Researcher: The target is a bacterial HTH arsR-type domain-containing protein: MFVQRAMEHLYEDDALELAEIFHLLGDASRLRIVYACLAGPVSAGVLASGLGLSPSLVSHHLRLLKAARILASERRGRQIFYSALDDHIRDMLRDMVIHIKEDHGEDTV

The starting design is a 75-residue minibinder: SKQAVVALYDQVYEIIEAAGDSEGADDFANGYNFKVDEVEKEHGGLSEEAKAELIIDHIYYLFDAWKEDFRRRNQ

Predicted starting complex, target first:
């Protein structure tokens, strides 16, 4: 709990949880899977074929991402579809993509 | 048959759900769908009965794998 107005504090338990999320997102294949799910629900089959990843790798990543509450799953008939857990996950990743592409001014060098 | 595949799938899925293992149910469903896609892609020339046999064999394999994993997690 903050008692000082000059600095914001992140509680240790929250820091640990966020660090785990960022650790999981620090894998290029996992990040590509999450990003593919941002526009709407995607099946494991479509992720595997669309990203060129093996079924076993996709299943492993989806298990981790769901357990970390980065993705949610929904059963539709006999297929499972995955999407971003909420708008916060979606907005964060889209903002980070904007950040890495952001032009910080004209550079004549 | 296609009916036999679906009936077996549903029975196994219900068992995993009844055990309260929603993550295991997802893994089973994905494993099934991956196998269906594989059979159509790599064995499309087989009869529908032969394709169904491949899928049924895989459902039993997935269920056995789930039972072993579930038991290990609950020791």
């Amino acid at each position: 709990m903050f008692v000082q107005r000059a600095m914001e504090h992140l509680y240790e338990d929250d820091a640990l949880e966020l660090a785990e999320i960022f650790h999981l997102l620090g894998d290029a294949s996992r990040l590509r899977i999450v990003y593919a799910c941002l526009a709407g629900p995607v099946s494991a089959g479509v992720l595997a074929s669309g990203l060129g990843l093996s079924p076993s790798l996709v299943s492993h990543h989806l298990r981790l991402l769901k357990a970390a509450r980065i993705l949610a799953s929904e059963r539709r008939g006999r297929q499972i579809f995955y999407s971003a857990l909420d708008d916060h996950i979606r907005d964060m990743l889209r903002d980070m993509v904007i950040h890495i592409k952001e032009d910080h001014g004209e550079d004549t060098v | 048959s296609k009916q036999a595949v679906v009936a077996l799938y549903d029975q196994v899925y219900e068992i995993i759900e009844a055990a309260g293992d929603s993550e295991g149910a997802d893994d089973f469903a994905n494993g099934y769908n991956f196998k269906v896609d594989e059979v159509e892609k790599e064995h499309g020339g087989l009869s529908e009965e032969a394709k169904a046999e491949l899928i049924i064999d895989h459902i039993y394999y997935l269920f056995d794998a789930w039972k072993e994993d579930f038991r290990r997690r609950n020791q």

How does it sit on the target?

Modeller: All structures and outcomes here are computed predictions, not laboratory measurements. The binder's first helix rests V6 and Y9 against target R78, with binder D10 forming a salt bridge to that arginine and Y13 lying against target R75.

On its second helix, D26 and D27 form salt bridges with target K66 and R63. Binder N30 hydrogen-bonds to target Y82, and N33 to the backbone of target R78. Binder F34 covers target A44, G45, A48 and P55.

Researcher: What does Y9F do in the first helix?

Modeller: It ranks far higher than the start and becomes the current lead. The ring loses its hydroxyl but still lies against target R78. Binder Y32 now packs against and hydrogen-bonds to that arginine, while binder V6 and D10 let go of it. The gain may come from this rearrangement around R78.

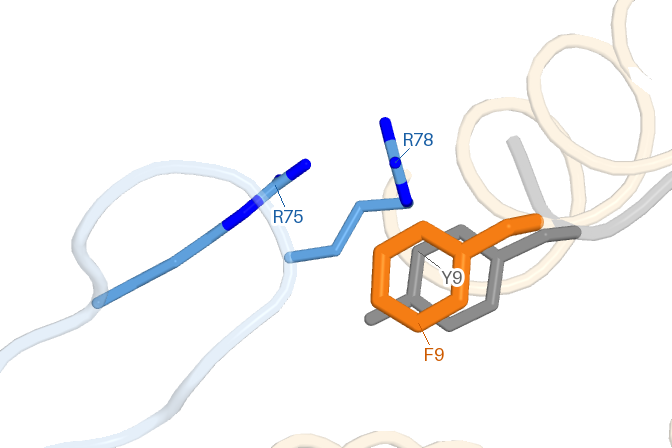
Y9F beside target R75 and R78, with the old side chain gray, the new one orange and target residues blue. Here and below, any dashes link polar atoms that lie close in one sampled model; only those that persist from model to model count as bonds in the text.

Researcher: And Y32E, in the second helix?

Modeller: It is predicted to bind far worse than the current lead. Glutamate makes a salt bridge with target R78, replacing the tyrosine's packing and hydrogen bond. An aromatic ring can lie along an arginine, and a solvent-exposed charge pair is probably a poor substitute.

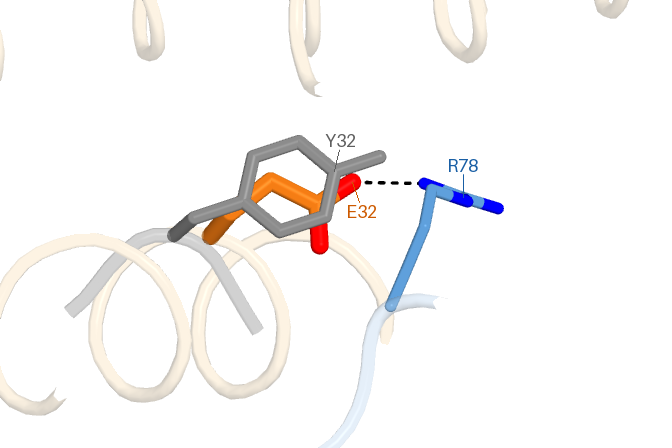
Y32E with target R78.

Researcher: How does N30M fare on the same helix?

Modeller: It is far inferior by the score. Methionine keeps contact with target A44 and reaches S59 and L62, but gives up the hydrogen bond to target Y82. That suggests a short polar side chain is worth more here than extra hydrophobic reach.

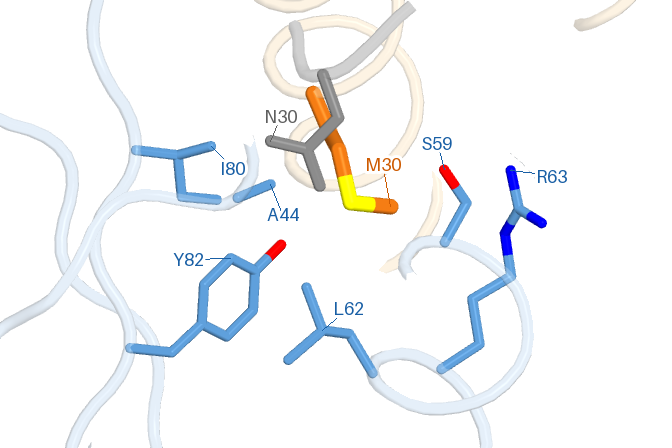
N30M among target A44, S59, L62, R63, I80 and Y82.

Researcher: What about N33E, a turn further along?

Modeller: This mutation ranks far higher and joins Y9F in the current lead. Asparagine bonds to the backbone of target R78. Glutamate instead hydrogen-bonds to target S43, Q79 and the backbone of A44 and G45, and packs against G45 and Q79. Backbone NH groups at the start of a helix are good partners for a carboxylate, which likely explains the gain.

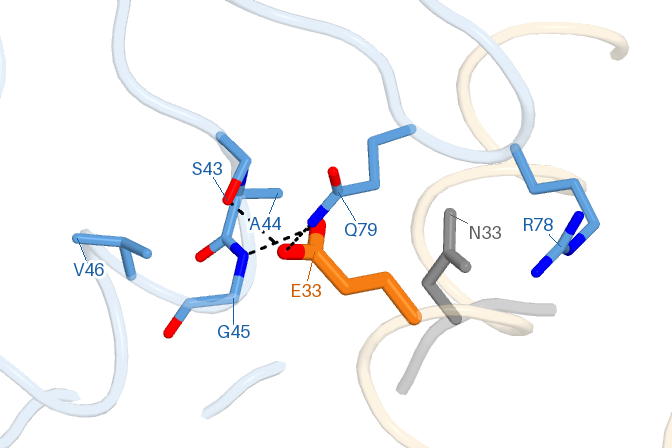
N33E with target S43, A44, G45, V46, R78 and Q79.

Researcher: Next door, what happens with F34R?

Modeller: Predicted binding is far worse. Arginine still touches target P55 and adds a hydrogen bond to S59, but loses the ring's packing against A44 and G45. Binder E33 also loses its bonds to target S43 and A44, so phenylalanine may both cover this nonpolar patch and steady its neighbour.

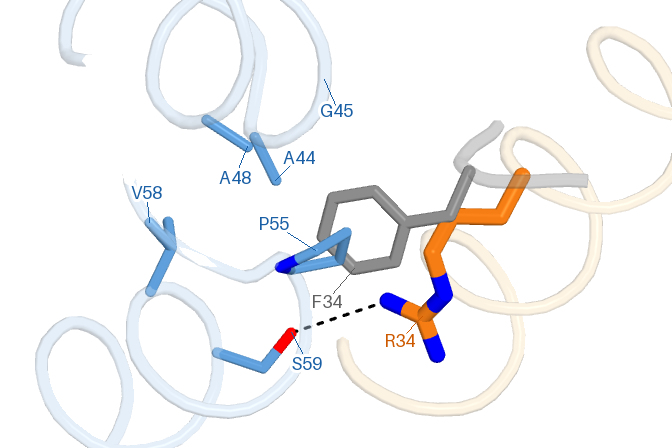
F34R with target A44, G45, A48, P55, V58 and S59.

Researcher: How does Y32W compare with the current lead?

Modeller: It ranks lower, so tyrosine stays. Tryptophan still lies against target R78, without the hydrogen bond. Being aromatic is apparently not enough, and tyrosine's size and shape may fit this arginine better.

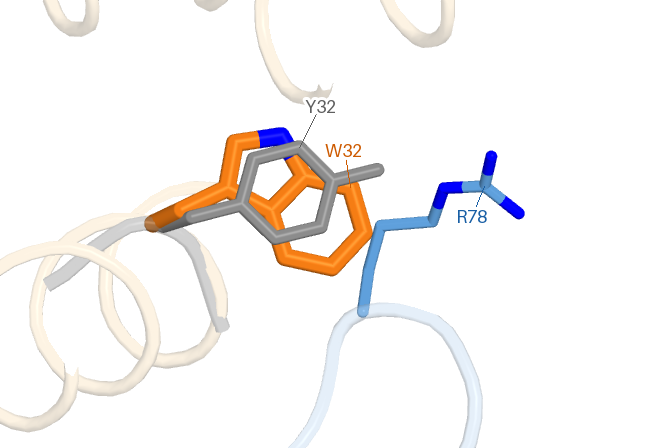
Y32W beside target R78.

Researcher: The next trial combines I16M/G31D/E33S/F34M. What comes of it?

Modeller: It is far inferior by the score, and the binder cannot be placed reliably. In the current lead, binder I16 and G31 have no stable target contact, whereas E33 and F34 both engage target A44 and G45. Replacing that pair is a plausible cause, but the mutations cannot be separated.

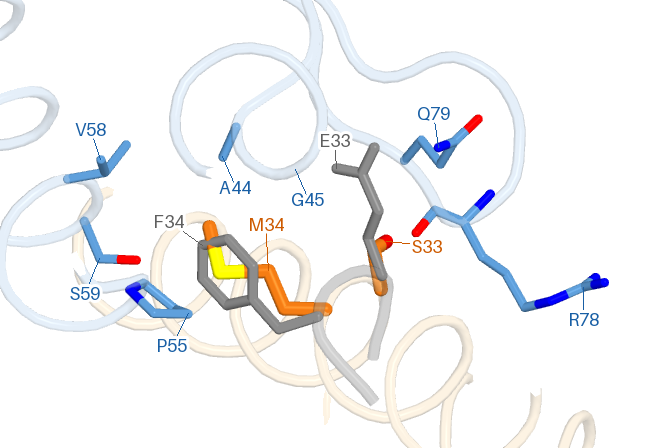
F34M and E33S with target A44, G45, P55, V58, S59, R78 and Q79.

Researcher: And V6Y/E23D/D26E/D37M?

Modeller: That set is predicted to bind better, and all four mutations enter the current lead. Binder E26 keeps the aspartate's contacts with target K66, S73 and I80, while its longer chain adds packing against K66 and a hydrogen bond to Y82. Binder M37 rests on target G45, which the aspartate only grazes.

Binder Y6 touches target R78 as valine does, position 23 stays marginal, and binder Y32 loses its hydrogen bond to R78. E26 and M37 are plausible contributors, though no mutation is isolated here.

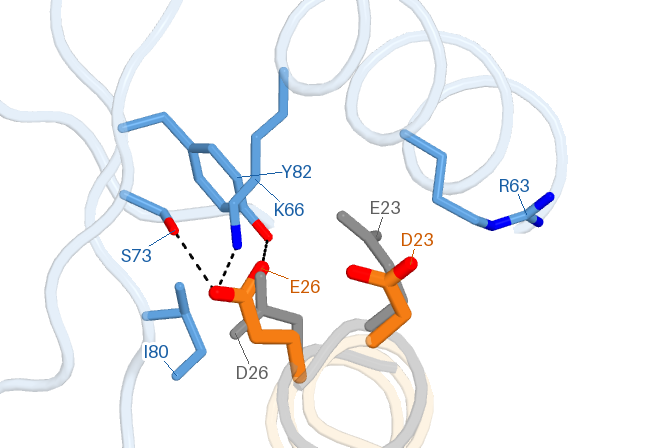
D26E and E23D with target R63, K66, S73, I80 and Y82.

Researcher: What if E33N restores the asparagine in this background?

Modeller: The design ranks lower, so E33 stays. Asparagine returns to the backbone of target R78 and still touches Q79, but the hydrogen bonds to S43, A44, G45 and Q79 disappear. Binder Y32 also comes away from R78. This supports the inference that the site favors glutamate's reach and charge.

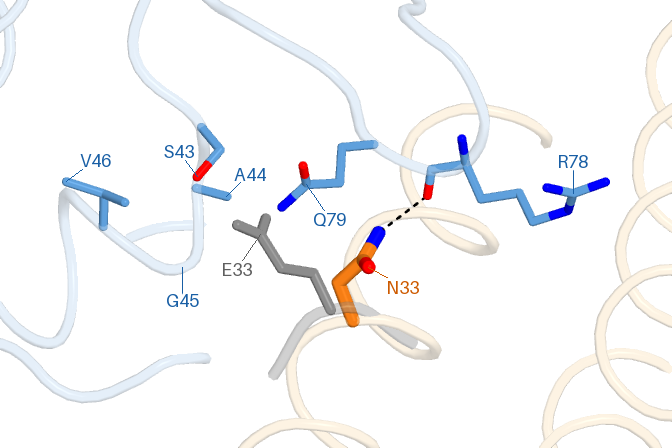
E33N with target S43, A44, G45, V46, R78 and Q79.

Researcher: What does removing a charge with D23N do?

Modeller: The ranking is about the same, and the current lead stands. Aspartate only brushes target K66 and asparagine only brushes target R63, so the charge probably contributes little at this edge of the interface.

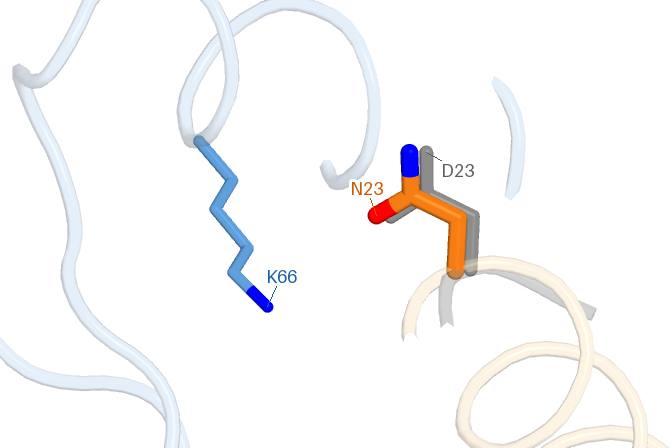
D23N with target K66.

Researcher: Back on the first helix, how about E17M?

Modeller: It is roughly level by the score and is not kept. Neither side chain makes lasting contact with the target, which fits that result.

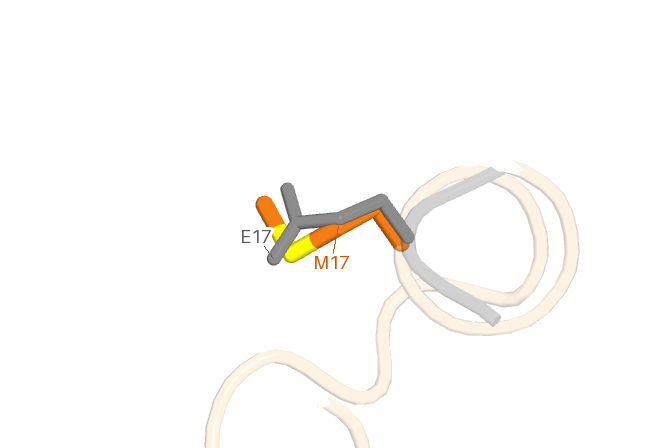
E17M, with no target residue close enough to be drawn.

Researcher: And D10T on that helix?

Modeller: Predicted binding is essentially unchanged, so D10 stays. In the current lead it forms salt bridges with target R75 and R78, while threonine only skims R75. Binder Y32 regains its hydrogen bond to R78, so either that compensates or the bridges add little.

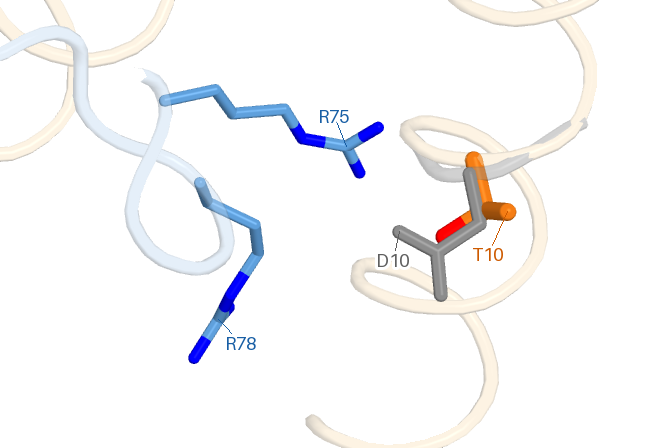
D10T with target R75 and R78.

Researcher: What about a larger residue there, D10Y?

Modeller: It too ranks about level and is not carried forward. Tyrosine trades the salt bridges for packing against target G77 and R78, and binder Y32 again recovers its hydrogen bond. Position 10 seems to accept quite different chemistries.

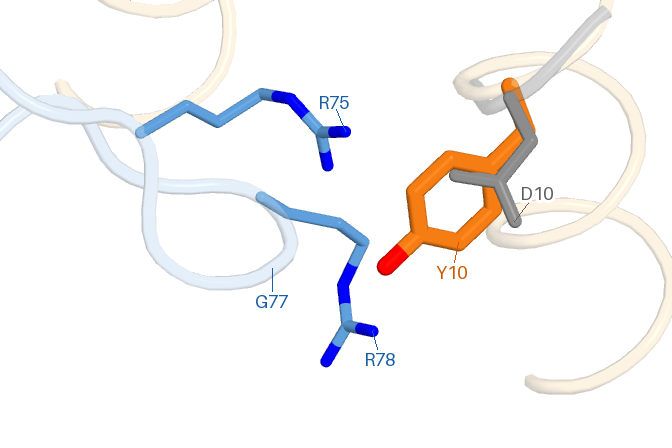
D10Y with target R75, G77 and R78.

Researcher: How does D10I/E14P/N30W/Y32I turn out?

Modeller: It ranks far lower, with no trustworthy binding arrangement from which to read new contacts. It replaces the binder's N30, which bonds to target Y82, along with Y32 and D10, which engage target R78. Binder E14 has no steady partner on the target, but proline there could disrupt the first helix. This trial cannot apportion the loss.

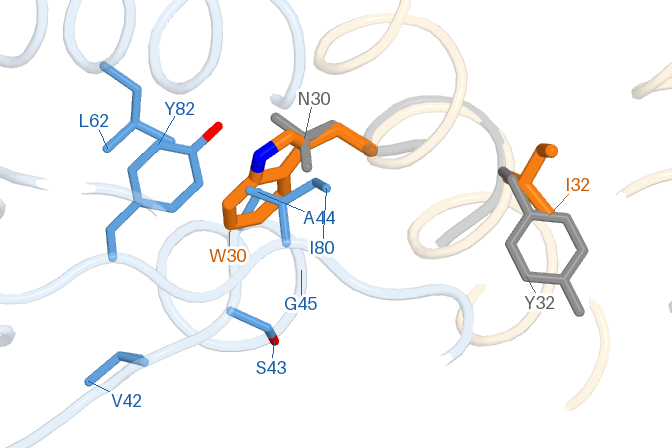
N30W and Y32I, with the variant laid onto the earlier design's pose, beside target V42, S43, A44, G45, L62, I80 and Y82.

Researcher: What does A29T do in the second helix?

Modeller: It is predicted to bind about as well, and alanine stays. Threonine extends the contact from target I80 to R78 and Q79. Meanwhile, binder D10 loses its bridge to target R75, and binder E26 loses its packing against target K66 and its bond to S73. The gains and losses may cancel.

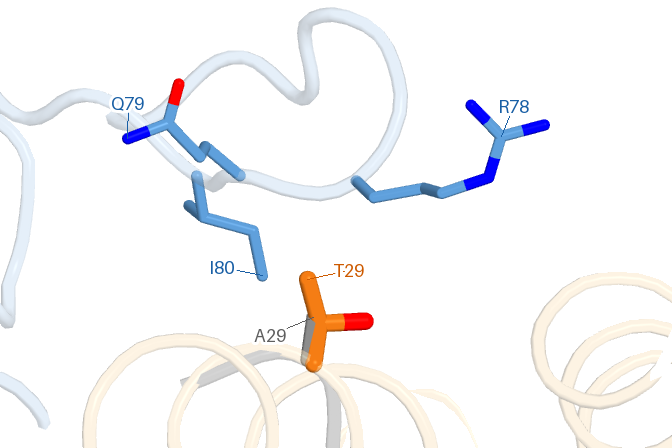
A29T with target R78, Q79 and I80.

Researcher: And D10E/E33Y/F34N/M37V?

Modeller: That combination is far inferior by the score, and its placement on the target is uncertain. It removes the binder's E33 carboxylate, F34 ring and M37 side chain, all of which meet the target around G45. Disrupting that cluster is a likely explanation, though no single mutation can be blamed.

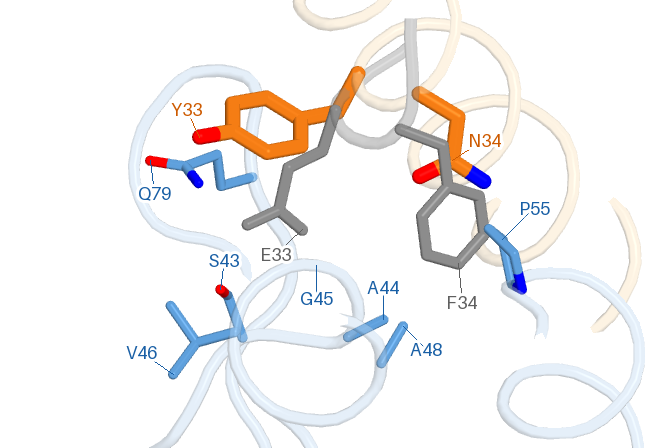
E33Y and F34N with target S43, A44, G45, V46, A48, P55 and Q79.

Researcher: Which design is best overall?

Modeller: The one carrying V6Y/Y9F/E23D/D26E/N33E/D37M. It ranks far higher than the start, and its interface is predicted with confidence.

Its sequence is: SKQAVYALFDQVYEIIEAAGDSDGAEDFANGYEFKVMEVEKEHGGLSEEAKAELIIDHIYYLFDAWKEDFRRRNQ

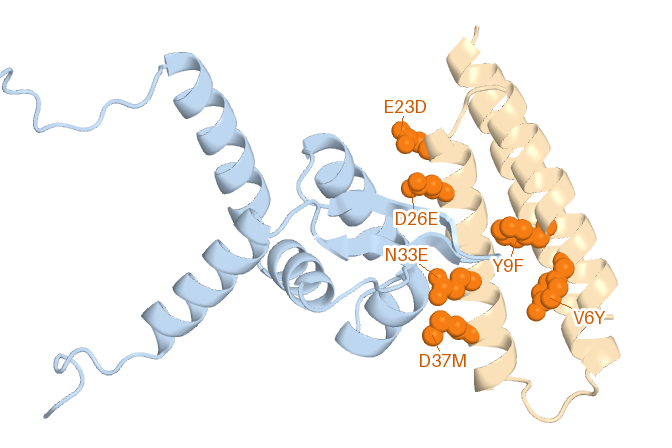
The whole final complex, with the target pale blue, the binder pale orange and side chains that differ from the start as orange spheres.

Researcher: So what does this target want from a binder?

Modeller: The predictions favor an interface carried mainly by the binder's second helix. They prefer glutamate at 33 to meet target S43, Q79 and the backbone of A44 and G45, phenylalanine at 34 to cover target A44, G45 and P55, and asparagine at 30 to bond with target Y82. Around target R78, they favor the binder rings F9 and Y32.

Binder E26, facing target K66, and M37, over target G45, are supported only as part of a set with Y6 and D23. Binder positions 10, 17, 23 and 29 tolerate the single mutations tried.

The predictions argue against trading the rings at 32 or 34 for the charged residues tried, enlarging Y32 to tryptophan, replacing N30 with methionine, or shortening E33 to asparagine. A new salt bridge or added packing should be weighed against the contacts it displaces.